# Antibody Fv variants against UDP-N-acetylmuramoyl-L-alanyl-D-glutamate–2,6-diaminopimelate ligase

The target was bacterial UDP-N-acetylmuramoyl-L-alanyl-D-glutamate–2,6-diaminopimelate ligase.

Target sequence: MLGRLVVVFGAGGDRDRGKRPLMGAAAAANADVQFVTDDNPRSEDPASIRAAIMAACPEANEVGDRAEAILRGVDALGPGDALLIAGKGHESGQVIGTDVYPFDDVEQASVAVAALDGMRT

Starting Fv: VH: EVQLVQSGAEVKKPGESLKISCKGSGYSFAYSFVGWVRQMPGKGLEWMGIILPGEGFIRYSPSFQGQVTISADKSITTAYLQWSSLKASDTAMYYCARVYQDKDYRSMDLWGQGTLVTVSS VL: DIVMTQTPLSSPVTLGQPASISCRSSQSLDKPYGPLRLSWLQQRPGQPPRLLIYEVSNRYSGVPDRFSGSGAGTDFTLKISRVEAEDVGVYYCMQTKAYPFTFGGGTKVEIK

Computed backbone of the complex, before any changes:
Amino acid sequence: MLGRLVVVFGAGGDRDRGKRPLMGAAAAANADVQFVTDDNPRSEDPASIRAAIMAACPEANEVGDRAEAILRGVDALGPGDALLIAGKGHESGQVIGTDVYPFDDVEQASVAVAALDGMRT
Amino acid sequence: EVQLVQSGAEVKKPGESLKISCKGSGYSFAYSFVGWVRQMPGKGLEWMGIILPGEGFIRYSPSFQGQVTISADKSITTAYLQWSSLKASDTAMYYCARVYQDKDYRSMDLWGQGTLVTVSS
Amino acid sequence: DIVMTQTPLSSPVTLGQPASISCRSSQSLDKPYGPLRLSWLQQRPGQPPRLLIYEVSNRYSGVPDRFSGSGAGTDFTLKISRVEAEDVGVYYCMQTKAYPFTFGGGTKVEIK
Repeated sequence: MLGRLVVVFGAGGDRDRGKRPLMGAAAAANADVQFVTDDNPRSEDPASIRAAIMAACPEANEVGDRAEAILRGVDALGPGDALLIAGKGHESGQVIGTDVYPFDDVEQASVAVAALDGMRT
Repeated sequence: EVQLVQSGAEVKKPGESLKISCKGSGYSFAYSFVGWVRQMPGKGLEWMGIILPGEGFIRYSPSFQGQVTISADKSITTAYLQWSSLKASDTAMYYCARVYQDKDYRSMDLWGQGTLVTVSS
Repeated sequence: DIVMTQTPLSSPVTLGQPASISCRSSQSLDKPYGPLRLSWLQQRPGQPPRLLIYEVSNRYSGVPDRFSGSGAGTDFTLKISRVEAEDVGVYYCMQTKAYPFTFGGGTKVEIK
């Protein structure tokens, strides 16, 4: 992969406690652009979960609304970049990015974003 | 009202211990980082470290690592800065500040009034 | 560590005249995406610091529009279009891109 890696992720509530700063640190070390968002907060305050992740990744962009975070992640993509959307429970992530530069490839990434946004509702 | 109120001025001798406090009120203490800043007499500002009270996440400036202890008690919305053995060179004004994190920015937007610590033999 | 260097160290200014303060970082503050983590603080005599500008150019609430910030990369500027008596004090830039967070050395603005 020759471009940048953009990641959109969060942590689930009542889970991943104690690991959240480590998740932020991993994103800081392994991605070029980071969006920290919500991922099923359950009984916890979403802002507290995001703050814990942001603690070790001060460069990250905090966007609580997941659909908005995904849209910003897509908007951040340039030619050769890749987007990783992670944090669906026990699943790893989904790589949506492309190496293709033409405008049509941006539209394909947008279709994937719309599909993911639809699954949230 | 939103404020940070620090403990009163201290006059100490070298070798003594000290713990100063910074009480936040009027805002959600759990969602906000607290930073500590030193200003030696006639000098500029020095970042000492940061704490996220709800997670116990602490990051020190390398210049202060091992020199001070940063802590918090979220049940009384109070952050602390502590020395086990003061030196004359610790004579300074100490500020606490809220590091506000919302959307895409970080800033020290709320400051305590300062605690003057004087260490002399 | 990202070292922040401010110039000038002192800026004597005639009332009503402009002032310009420079801040240079030892490493680029550019990010692949999103706002740059550079702030400007004002410390009036005998007072704690207060936030003036965040994310390079955004005025904090209650800050007069005579204050403006600009810059990118390693070079940042705070301008006061017309200095007033209440603007006397020391101004600091601060980066919050990376730990440790760091301040510039300060620039004293005073009336001559």

All structures and binding outcomes were computed, and none was tested experimentally.

## 1. H:R106I and L:Y33V

This mutant changed H:R106 in CDR-H3 and L:Y33 in CDR-L1, which lay against target P58 and F35, respectively (H: and L: mark the sequentially numbered heavy and light chains; target residues have no prefix). Predicted affinity fell sharply, and the starting design was kept. No reliable complex was obtained, and the two mutations' effects could not be separated.

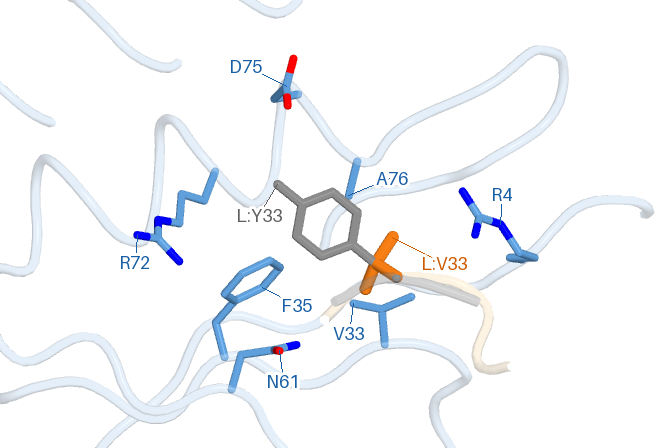
L:Y33V laid onto the earlier pose near V33, F35 and N61, with the old side chain gray, the new one orange and target residues blue. Dashes in these pictures mark polar contacts in a single prediction; the text goes by what most predictions agree on, which may be fewer bonds.

## 2. H:Y31D

H:Y31 in CDR-H1 rested on the helical residue S48. With aspartate there, the mutant was predicted to bind more tightly and became the best design so far. H:D31 still touched S48 and formed a salt bridge with R17, the likely source of the gain. Elsewhere, H:E55 reached R17, H:Q101 shifted from M54 to A51, and L:K31 replaced L:R37 in hydrogen bonding to the A60 backbone.

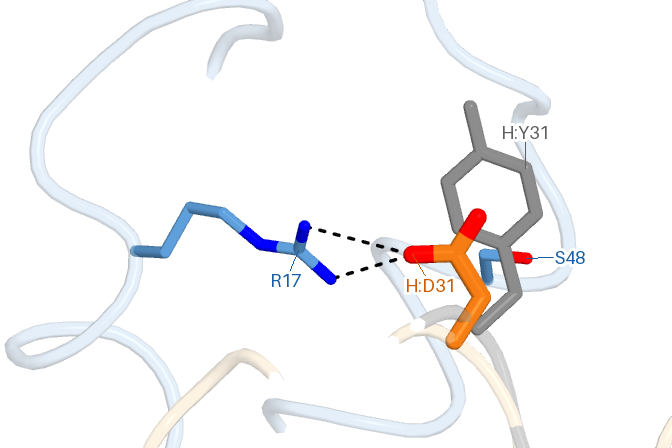
H:Y31D beside R17 and S48, with the old binder laid onto the new pose.

## 3. L:P32I and L:Y33F

In CDR-L1, L:P32 grazed V33 and N61, while L:Y33 now contacted N61, V63 and R72 and hydrogen bonded to E68. Predicted affinity was essentially unchanged, and neither mutation was kept. L:I32 settled against V33 and F35, and L:F33 stayed on V63 and R72 but lacked the hydroxyl for E68. Added nonpolar contact may have offset the missing bond.

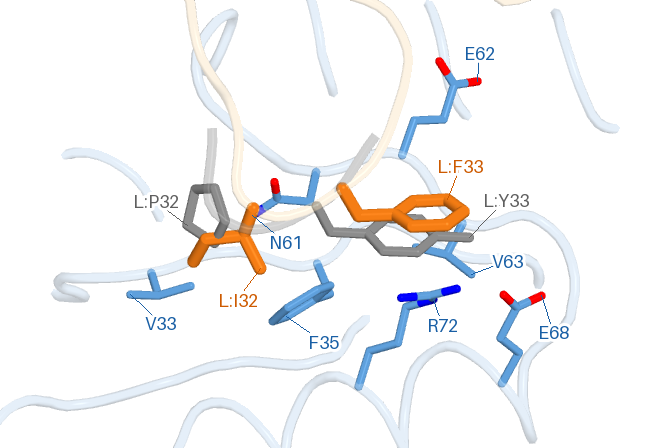
L:P32I and L:Y33F among V33, F35, V63, E68 and R72.

## 4. H:Q101I and L:K97H

H:Q101 in CDR-H3 touched A51, and L:K97 in CDR-L3 touched E59. The calculation showed no clear preference, so the best design so far stood. H:I101 covered A47 and A51, whereas L:H97 only brushed P58. Other contacts formed and broke, including the loss of the L:Y33 bond to E68, so small effects may have cancelled.

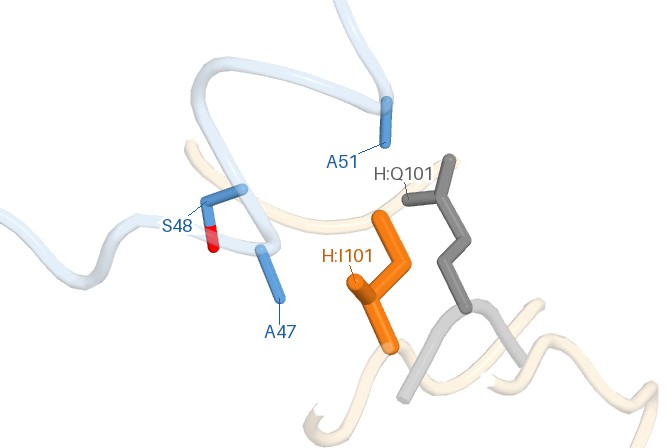
H:Q101I next to A47, S48 and A51.

## 5. H:D31N and H:F57P

H:D31 paired with R17, and H:F57 in CDR-H2 lay across the helical residues P21, A55 and A56. The mutant was strongly disfavored by the calculation and was dropped. It could not be placed reliably on the target. Losing the charge, losing the aromatic ring or constraining the backbone with proline could each have been responsible.

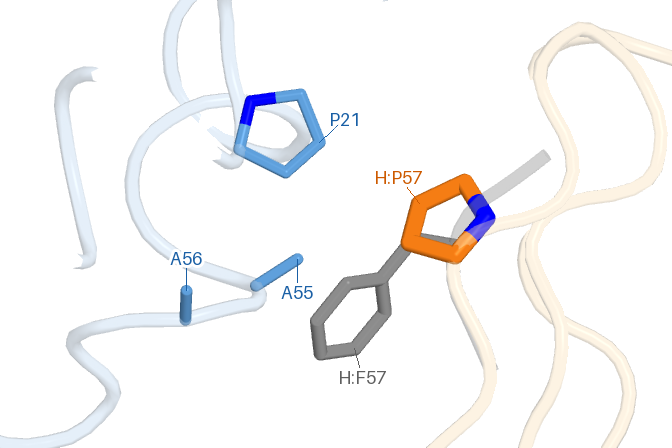
H:F57P laid onto the earlier pose near P21, A55 and A56.

## 6. H:R106V and L:R37Y

H:R106 now made only glancing contact with M54, while L:R37 in CDR-L1 formed a salt bridge with E62. A large predicted loss followed, and the pair was discarded. The binding geometry was uncertain. Tyrosine could not preserve the charge pair with E62, but its effect was not isolated.

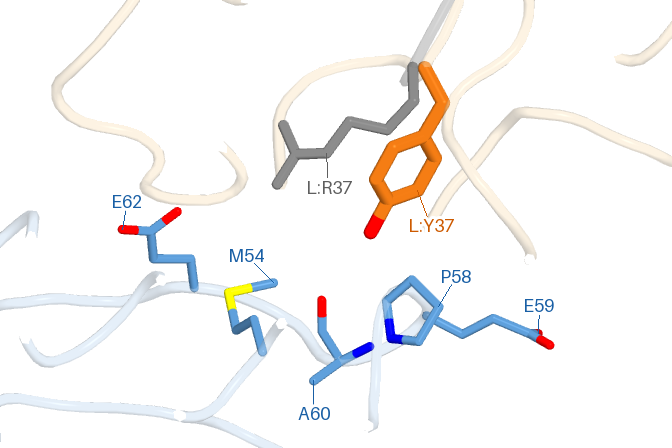
L:R37Y laid onto the earlier pose near P58, A60 and E62.

## 7. H:R106L

Leucine replaced H:R106, which skimmed M54. This mutant was predicted to bind more weakly and was not retained. H:L106 and L:F101 both reached P58, but L:Y33 lost its hydrogen bonds to N61 and E68, and H:D31 left S48. The arginine may therefore have helped to position neighboring loops.

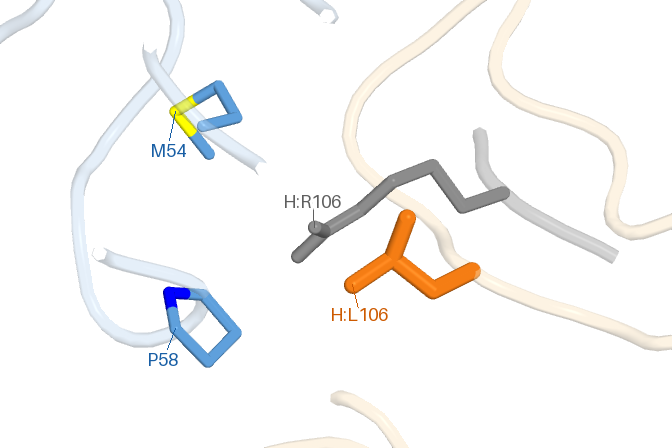
H:R106L beside M54 and P58.

## 8. H:E55Y

H:E55 in CDR-H2 formed salt bridges with R17 and R20 and touched P21 and A52. Predicted affinity held about level, and glutamate stayed. H:Y55 lay against the same residues and hydrogen bonded to R20, which plausibly compensated for the lost charge.

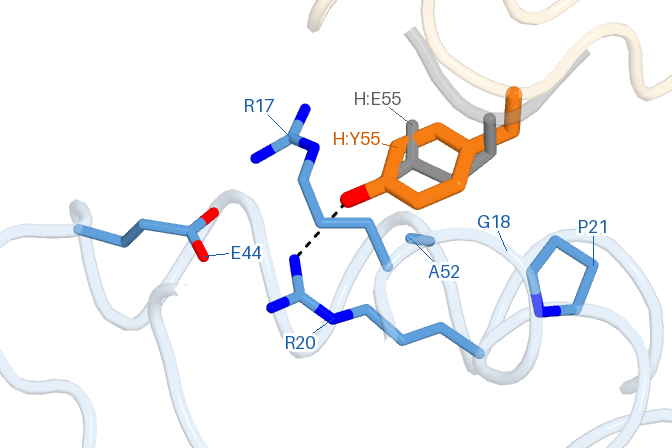
H:E55Y among R17, R20, P21 and A52.

## 9. H:R106V

Valine was introduced alone at H:R106, on the edge of M54. Predicted affinity was far lower, and arginine was kept. No dependable pose emerged, but the mutation was sufficient for a large predicted loss without L:R37Y. Because leucine cost less, a short, β-branched side chain may have been especially ill suited to this loop.

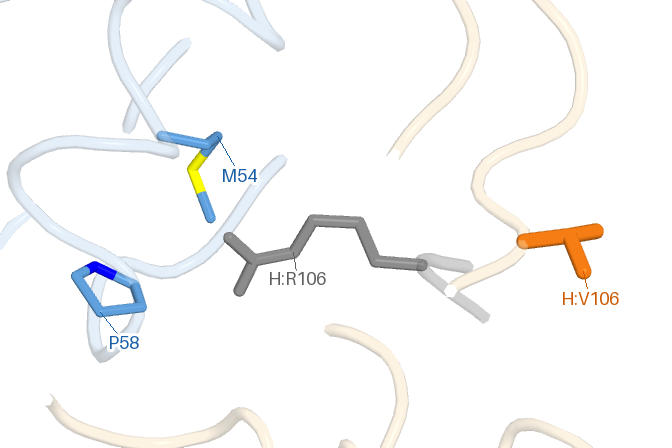
H:R106V with M54 and P58.

## 10. H:A30D and L:K97Y

H:A30 in CDR-H1 scarcely reached R17, and L:K97 rested on E59. There was no appreciable predicted gain or loss, and neither mutation was adopted. H:D30 made a backbone hydrogen bond to R17 but no salt bridge, while L:Y97 only grazed P58 and E59. L:K31 took up contacts with those two residues, perhaps standing in for the lost lysine.

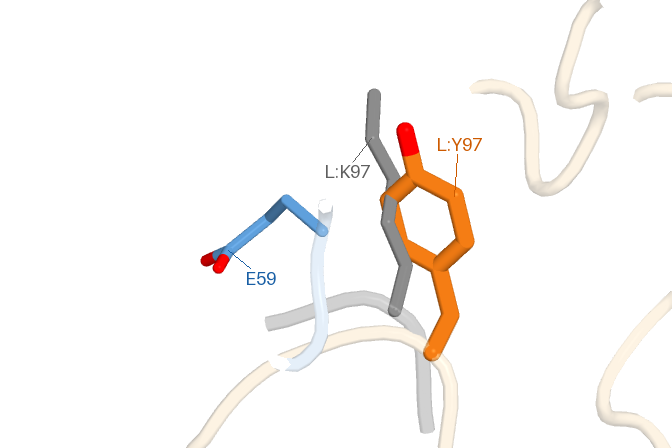
L:K97Y next to E59.

## 11. H:Q101F and H:K103E

Within CDR-H3, H:Q101 contacted A51 and H:K103 lightly touched A47. Predicted affinity rose, making this the best design so far. H:F101 lay on M54 and A55. H:E103 formed a salt bridge with R50, a backbone hydrogen bond with E62 and a hydrogen bond to the G64 backbone. A ring on a nonpolar helical patch and an acid beside arginine both seemed well matched, although neither was tested alone. The light chain lost contacts with E59 and A60.

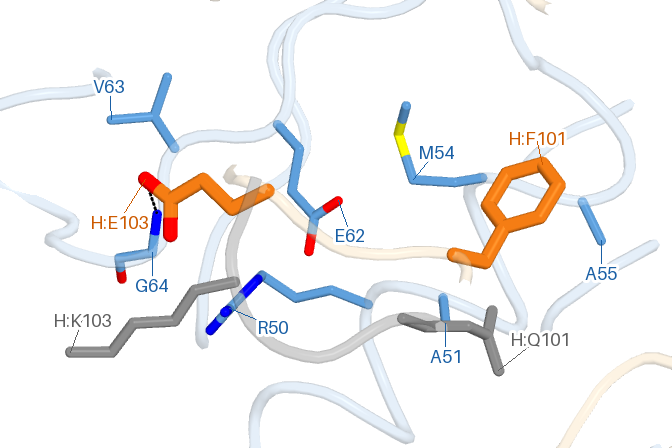
H:Q101F and H:K103E among R50, M54, A55, E62 and G64.

## 12. H:E103W

Tryptophan replaced H:E103, which engaged R50, E62 and G64. The mutant was predicted to bind much more weakly and was set aside. H:W103 merely leaned on E62, and H:F101 lost M54 and A55. The bulky, neutral ring probably displaced the loop as well as removing its polar interactions.

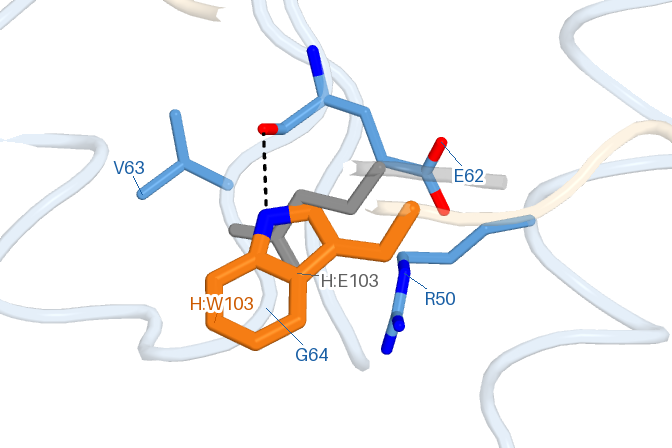
H:E103W near R50, E62, V63 and G64.

## 13. H:E55D

This mutation shortened H:E55, the partner of R17 and R20, while preserving its charge. Predicted affinity fell steeply, so glutamate remained. No trustworthy complex was available to explain why. Since neutral tyrosine had been tolerated, reach and packing probably mattered more than charge alone.

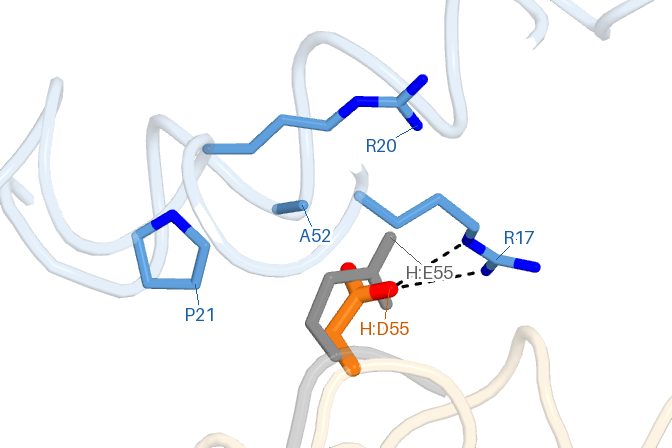
H:E55D among R17, R20, P21 and A52.

## 14. H:Y105R

H:Y105 in CDR-H3 had no consistent contact with the target. Arginine was favored by the calculation and was carried forward. H:R105 also lacked a stable partner, so the contacts did not explain the gain.

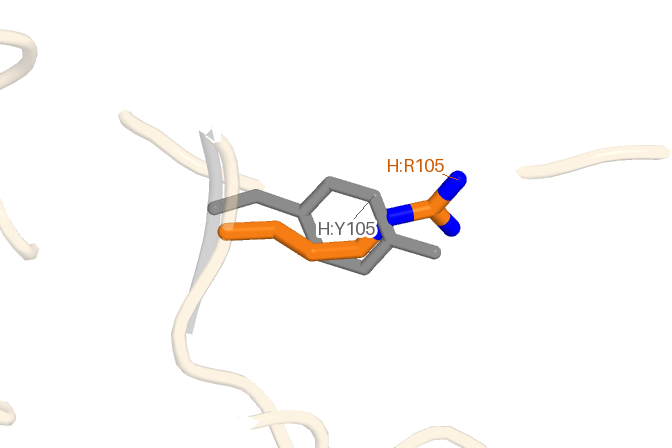
H:Y105R, with no target residue close enough to be drawn.

## Final design and target preferences

Best design overall: VH: EVQLVQSGAEVKKPGESLKISCKGSGYSFADSFVGWVRQMPGKGLEWMGIILPGEGFIRYSPSFQGQVTISADKSITTAYLQWSSLKASDTAMYYCARVYFDEDRRSMDLWGQGTLVTVSS VL: DIVMTQTPLSSPVTLGQPASISCRSSQSLDKPYGPLRLSWLQQRPGQPPRLLIYEVSNRYSGVPDRFSGSGAGTDFTLKISRVEAEDVGVYYCMQTKAYPFTFGGGTKVEIK

This design carried H:Y31D, H:Q101F, H:K103E and H:Y105R. Its predicted affinity was far higher than that of the starting design, and its interface was modelled with moderate confidence.

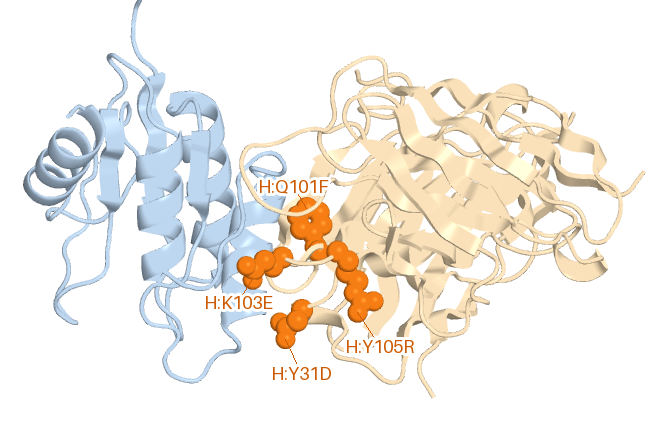
The final complex, with the target pale blue, the binder pale orange and side chains that differ from the start as orange spheres.

The predictions favored acidic side chains facing the target's helical arginines: H:D31 at R17, H:E55 at R17 and R20, and H:E103 at R50. They also favored aromatic and aliphatic cover for the nonpolar surface around A55, supplied by H:F33, H:L52, H:F57, H:F101 and L:Y99. An aromatic residue at L:33 suited V63 and R72, and arginine was preferred at H:106, beside P58, and at H:105.

The single changes to avoid, by these calculations, were a shortened acid at H:55, tryptophan at H:103 and aliphatic residues at H:106, particularly valine. H:D31N, H:F57P, L:Y33V and L:R37Y appeared only in disfavored pairs, so the evidence against each was less certain.